Scientist: The target is a DUF2203 domain-containing protein from Terriglobus, and the binder is an antibody Fv.

The target sequence, possibly one domain of the protein, is: MRTFTLPEAHTLLPVLDSLLQRAQAAATVATTRENALRGLSQAIFLSGGLRVDLPEVARIKAEHAAAISEAKDTLEEISSIGVEVHDLAAGLLEFPFQLEDEIVMLCWLQGDKNITQWHKAEAGWDERQPLDDRFTRGDRPQ

The starting design is: VH: QVQLVQSGAEVKKPGASVKVSCKAFGYTFTDYLIHWVRQAPGQGLEWVGWIIARSGVTNYAQKFQGRVTMTRDTSISTAYMELSRLRSDDTAVYYCARSEINRLALDIWGQGTMVTVSS VL: DIQMTQSPSSVSASVGDRVTIACRASESIGDLLNWYQQRPGKAPQLLIYAASSLQSGVPSRFSGSGSGTDFTLTINSLQPEDFATYYCQQYRGNEQTFGGGTKLEIK

Where does it sit?

Colleague: On a mostly helical surface, with hydrophobic side chains bordered by charged ones and a neighboring loop. Structures and outcomes here are computed rather than measured, so each binding effect is a prediction. Binder residues carry VH or VL, the rest are the target's, and numbering is sequential along each chain.

Scientist: Is VH p.Arg54His worth pursuing for binding?

Colleague: No, it is predicted to bind worse than the start. This CDR-H2 arginine rests against the target's Glu77. The variant has no reliable pose, but a shorter, mostly neutral histidine may suit that acidic neighbor less.

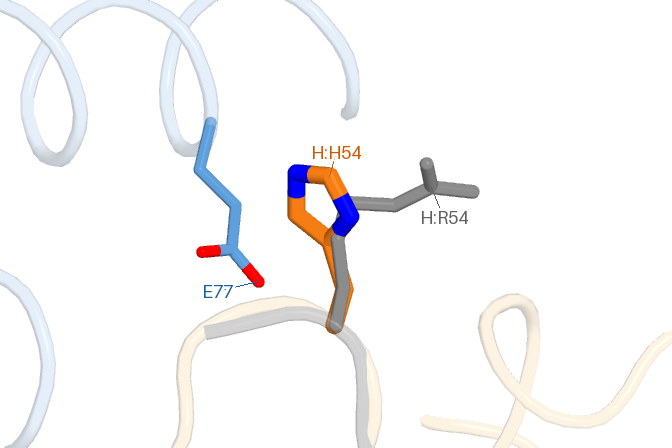
VH p.Arg54His laid onto the earlier pose, with the old side chain gray, the new one orange and target Glu77 blue. Only one of the repeated predictions is pictured each time, with dashes for its possible hydrogen bonds; the discussion ignores those that don't recur across predictions.

Scientist: What does VL p.Glu27Gln do to binding?

Colleague: It impairs predicted binding. The CDR-L1 glutamate forms a salt bridge with target Lys113. Glutamine's placement is uncertain, but it has a similar shape without the charge, so the charge probably matters.

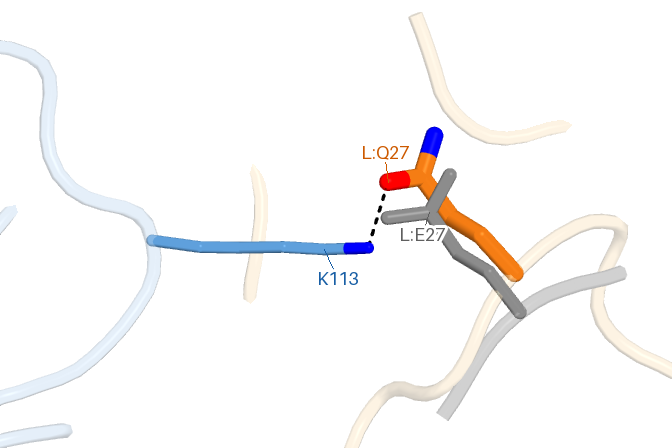
VL p.Glu27Gln with target Lys113.

Scientist: Does VH p.Ser55Asn gain or lose affinity?

Colleague: It loses a great deal of predicted affinity. This CDR-H2 serine makes a backbone hydrogen bond with target Arg22 and also hydrogen-bonds to Glu77. Asparagine may upset that geometry, though there is no dependable pose to show it.

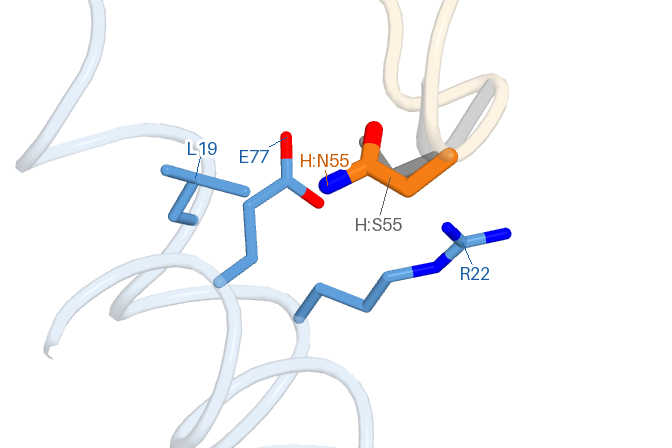
VH p.Ser55Asn laid onto the earlier pose, with target Leu19, Arg22 and Glu77.

Scientist: Would you keep VL p.Arg92Tyr or drop it?

Colleague: Drop it; modelled binding suffers. The CDR-L3 arginine lies against target Lys113 and hydrogen-bonds to its backbone and to Asn114. Tyrosine cannot be placed with confidence, and its rigid ring presumably cannot reproduce those bonds to the loop.

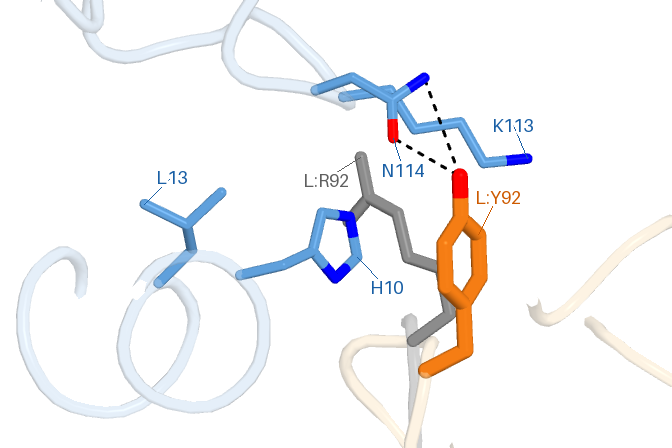
VL p.Arg92Tyr with target His10, Leu13, Lys113 and Asn114.

Scientist: After VH p.Ile101Val, does the binder hold on more or less tightly?

Colleague: Less tightly, the prediction suggests. This CDR-H3 isoleucine nestles against target Leu12 and Val15. Valine is a carbon smaller and may fill that hydrophobic patch less well, although its contacts are uncertain.

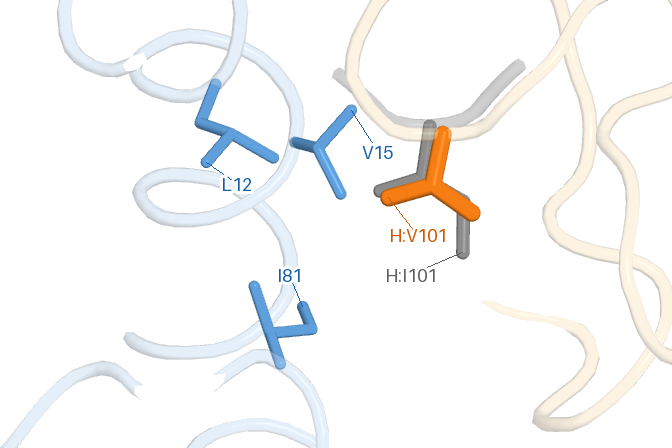
VH p.Ile101Val with target Leu12, Val15 and Ile81.

Scientist: How would you tag VH p.Asn102Ile: better, worse or tie?

Colleague: Better, as computed. The CDR-H3 asparagine contacts only target Leu12, whereas isoleucine also reaches Phe4 and Glu8. A nonpolar side chain seems a better match for the leucine and phenylalanine there. This variant becomes the running best.

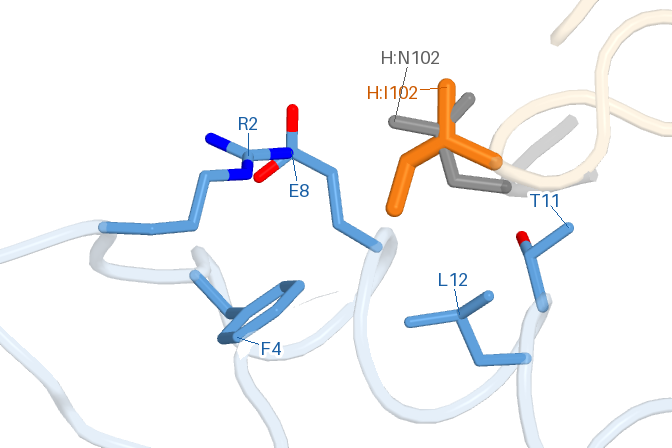
VH p.Asn102Ile with target Arg2, Phe4, Glu8, Thr11 and Leu12.

Scientist: Is VH p.Trp50Asn worth pursuing?

Colleague: No, it is expected to bind far worse. The CDR-H2 tryptophan spans target Pro14, Val15 and Ser18. No trustworthy pose emerges for the variant, but a small amide is unlikely to replace that broad ring.

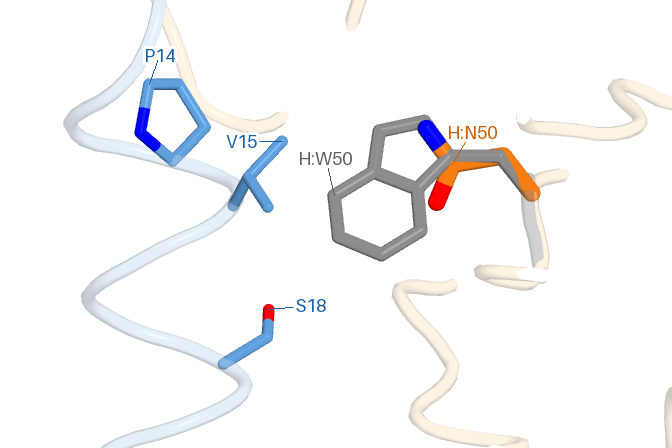
VH p.Trp50Asn laid onto the earlier pose, with target Pro14, Val15 and Ser18.

Scientist: Explain what VH p.Ile52Lys does to binding.

Colleague: It severely impairs predicted binding. In the running best, this CDR-H2 isoleucine sits against target Leu19. Lysine's position is unresolved, but burying a charge beside leucine would probably be costly.

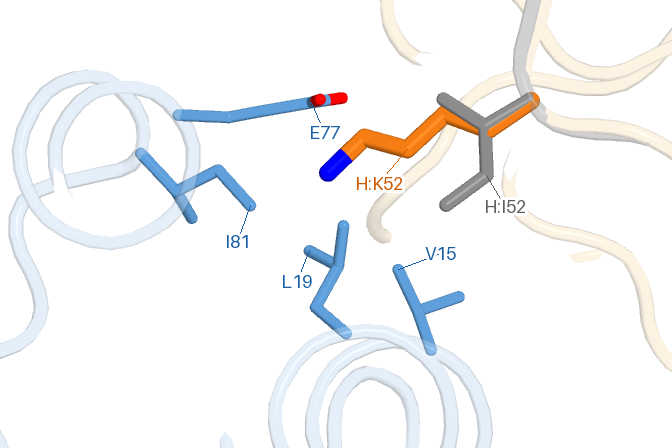
VH p.Ile52Lys laid onto the earlier pose, with target Val15, Leu19, Glu77 and Ile81.

Scientist: Does VH p.Ile102Val gain or lose affinity against the running best?

Colleague: It loses predicted affinity. Valine retains target Leu12 but gives up isoleucine's contacts with Phe4 and Glu8. Being hydrophobic is apparently not enough here without the reach.

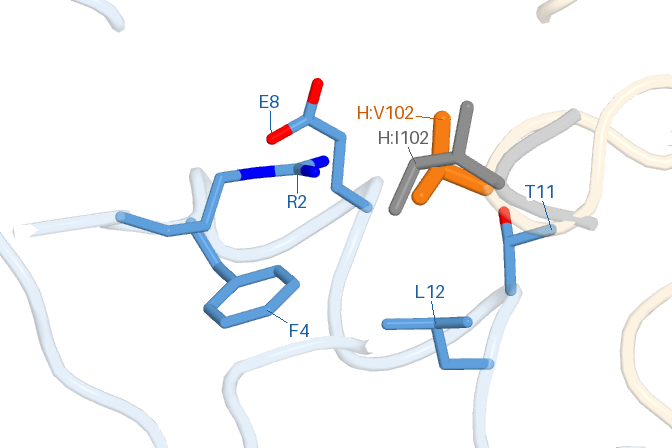
VH p.Ile102Val with target Arg2, Phe4, Glu8, Thr11 and Leu12.

Scientist: Would you keep or drop VH p.Ser55Arg?

Colleague: Drop it; computed binding suffers. Arginine keeps the backbone bond with target Arg22, forms salt bridges with Glu70 and Asp73, and leans on Asp73 and Glu77, but lacks serine's hydrogen bond to Glu77. VH Arg54 gains a salt bridge with Glu77, and VH Gly56 a backbone bond with Arg22. With so much gained, the contacts don't explain the decline.

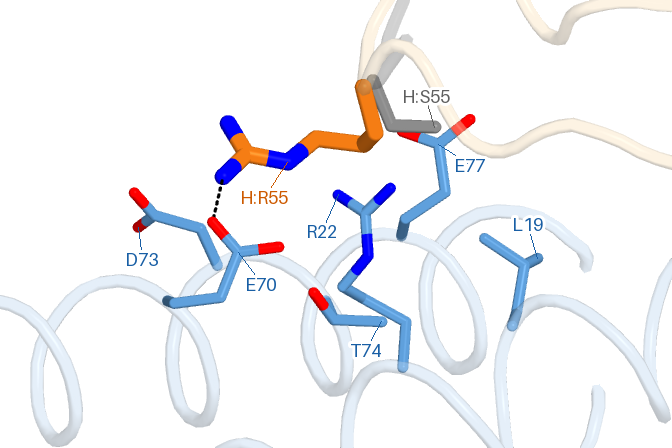
VH p.Ser55Arg with target Leu19, Arg22, Glu70, Asp73, Thr74 and Glu77.

Scientist: After VL p.Tyr91Thr, is binding tighter or looser?

Colleague: Tighter, by prediction. The CDR-L3 tyrosine rests on target Thr11, while threonine only grazes Pro14. Around it, VH Leu104 gains contact with Val15, VL Leu32 meets Thr11, and VL Asn94 hydrogen-bonds to Asp17, though VH Trp50 loses Ser18. Removing the bulky ring may let neighboring loops settle closer. The edit is carried forward.

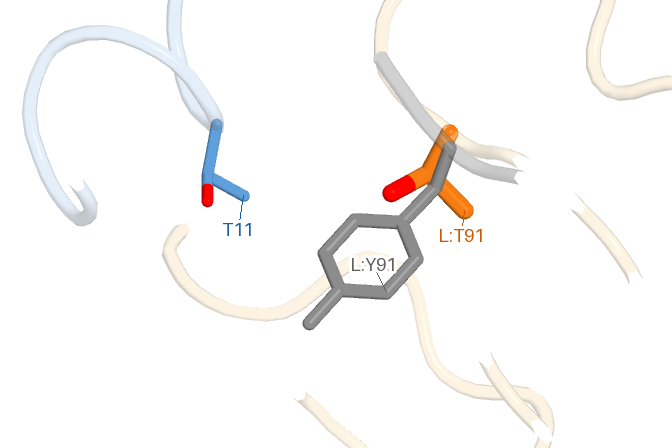
VL p.Tyr91Thr with target Thr11.

Scientist: Better, worse or tie for VH p.Leu104Gln?

Colleague: Better, as modelled. The CDR-H3 leucine touches target Thr11 and Val15; glutamine instead hydrogen-bonds to the Thr11 backbone. VL Thr91 gains a backbone bond with Thr11, and VL Leu32 trades His10 for Pro7, while VH Ile101 loses Val15 and VL Asn94 loses its bond to Asp17. The polar bonds around Thr11 plausibly outweigh those losses. This edit joins the running best.

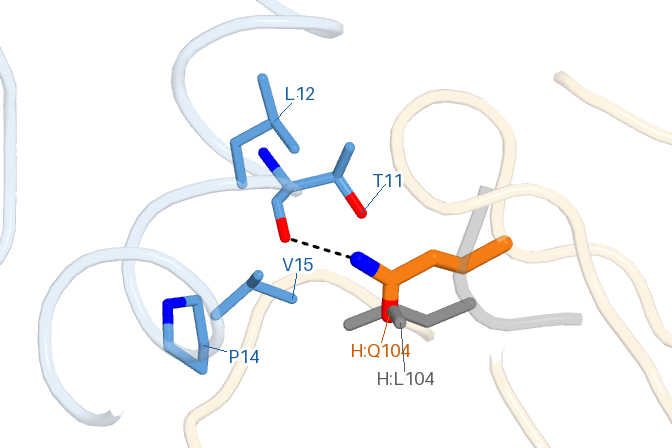
VH p.Leu104Gln with target Thr11, Leu12, Pro14 and Val15.

Scientist: Is VH p.Trp50Gln worth taking further?

Colleague: No, its predicted binding is worse. Tryptophan covers target Pro14 and Val15, whereas glutamine merely brushes Val15. VH Ile52 picks up Val15 and VL Thr91 adds a hydrogen bond to Thr11, but these apparently cannot make up for the ring.

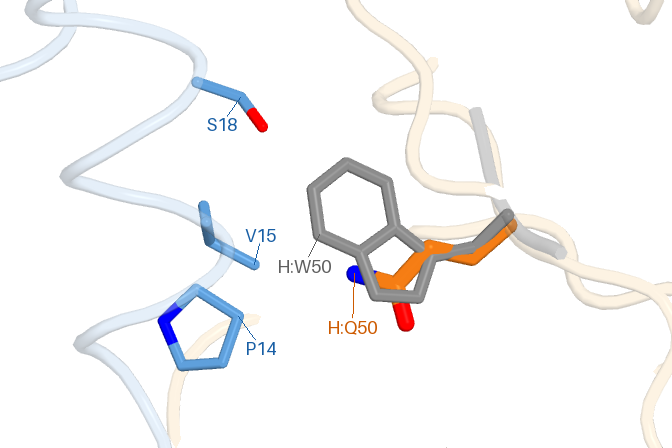
VH p.Trp50Gln with target Pro14, Val15 and Ser18.

Scientist: What does VH p.Ile102Met do to binding?

Colleague: It weakens modelled binding. Methionine meets target Phe4, Glu8 and Leu12, just as isoleucine does. Elsewhere, VH Ile101 gains contact with Val15 and VL Arg92 with Lys113, but VL Leu32 loses Pro7 and VL Thr91 its backbone bond with Thr11. Those losses, or methionine's flexibility, may be the cost.

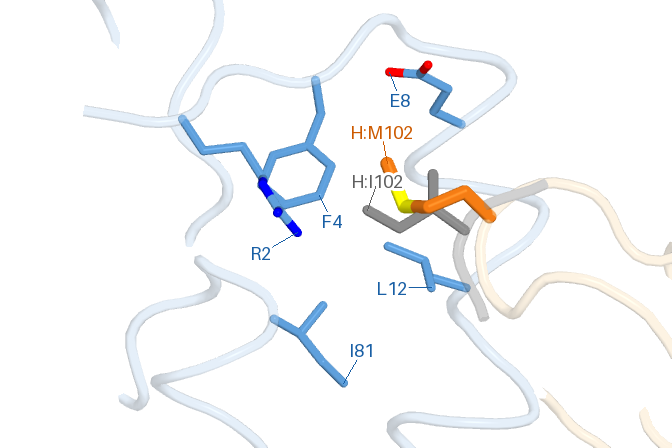
VH p.Ile102Met with target Arg2, Phe4, Glu8, Leu12 and Ile81.

Scientist: Does VL p.Gly93Val gain or lose affinity?

Colleague: Its computed affinity falls sharply. Both residues only skim target Pro14 from CDR-L3. VL Thr91 loses its backbone bond with Thr11 and VH Ile101 gains Val15, which hardly explains so large a drop. The loop may need a backbone shape that glycine allows and branched valine resists.

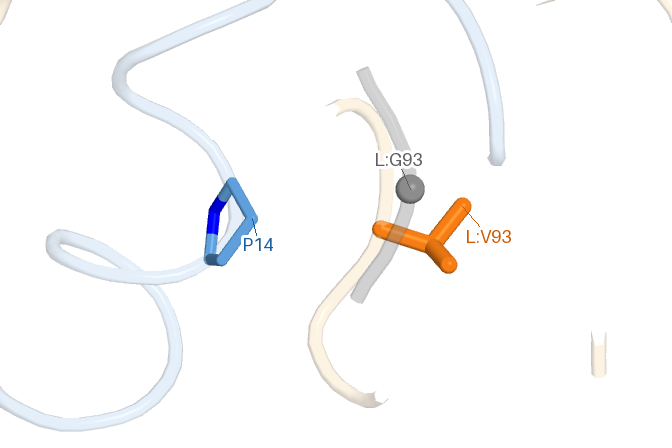
VL p.Gly93Val with target Pro14.

Scientist: Would you keep VL p.Gly30Glu or drop it?

Colleague: Keep it; predicted binding improves. The CDR-L1 glycine has no stable target contact, while glutamate lies against Pro7 and His10 and hydrogen-bonds to the histidine. VL Thr91 also gains a hydrogen bond to Thr11. A longer side chain tipped with an acceptor seems to suit this edge of the site, and the variant becomes the running best.

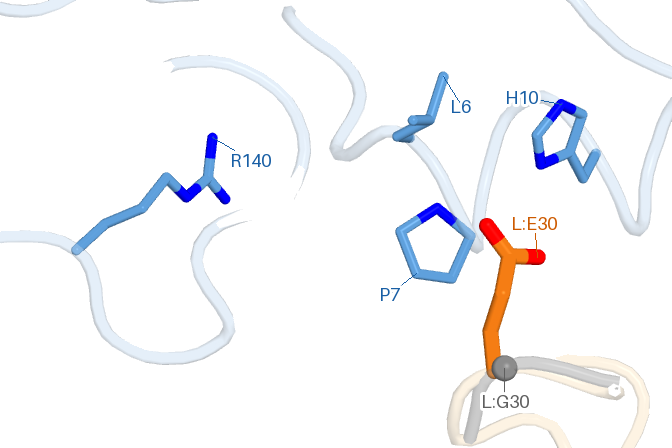
VL p.Gly30Glu with target Leu6, Pro7, His10 and Arg140.

Scientist: With VH p.Ser55Arg on this background, is binding tighter or looser?

Colleague: Apparently neither; predicted binding is about the same, so serine stays. Arginine keeps the backbone bond with target Arg22, contacts Leu19, Asp73 and Glu77, and forms a salt bridge with Glu70, while VH Arg54 forms one with Glu77. Losing serine's hydrogen bond to Glu77 and bringing positive charge near Arg22 may cancel those gains.

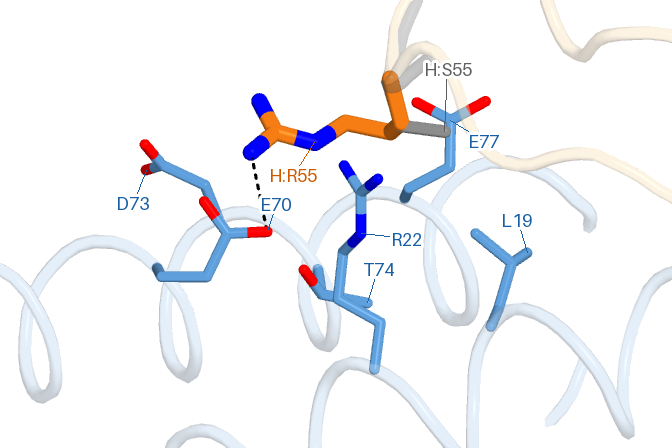
VH p.Ser55Arg with target Leu19, Arg22, Glu70, Asp73, Thr74 and Glu77.

Scientist: Which design is best overall?

Colleague: The one carrying VH p.Asn102Ile + VH p.Leu104Gln + VL p.Gly30Glu + VL p.Tyr91Thr. It is predicted to bind far better than the start, and its interface is modelled with confidence.

Its sequence is: VH: QVQLVQSGAEVKKPGASVKVSCKAFGYTFTDYLIHWVRQAPGQGLEWVGWIIARSGVTNYAQKFQGRVTMTRDTSISTAYMELSRLRSDDTAVYYCARSEIIRQALDIWGQGTMVTVSS VL: DIQMTQSPSSVSASVGDRVTIACRASESIEDLLNWYQQRPGKAPQLLIYAASSLQSGVPSRFSGSGSGTDFTLTINSLQPEDFATYYCQQTRGNEQTFGGGTKLEIK

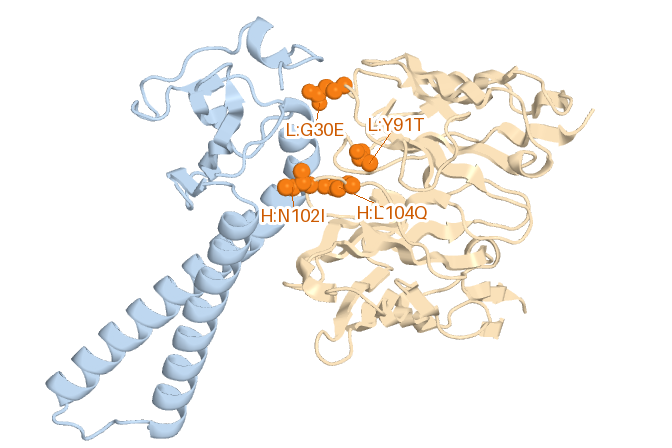
The whole final complex, with the target pale blue, the binder pale orange and the side chains that differ from the start as orange spheres.

Scientist: So what does this target want from a binder?

Colleague: The predictions favor well-fitted nonpolar side chains along the helical face: VH Trp50 over target Pro14 and Val15, VH Ile52 and VH Val57 at Leu19, VH Ile101 at Ile81, and VH Ile102 at Phe4 and Leu12. They also favor hydrogen-bonding partners, with VH Gln104 and a compact VL Thr91 at target Thr11, VL Glu30 at His10, and VH Ser55 at Arg22 and Glu77. At the edges they prefer charged side chains: VH Arg54 beside Glu77, and VL Glu27 and VL Arg92 at the Lys113 loop.

They disfavor smaller polar residues at VH 50, lysine at VH 52, asparagine at VH 55, valine at VH 101, VH 102 or VL 93, and methionine at VH 102. Extra salt bridges alone are no reason to keep an edit, since arginine at VH 55 adds them without any predicted benefit.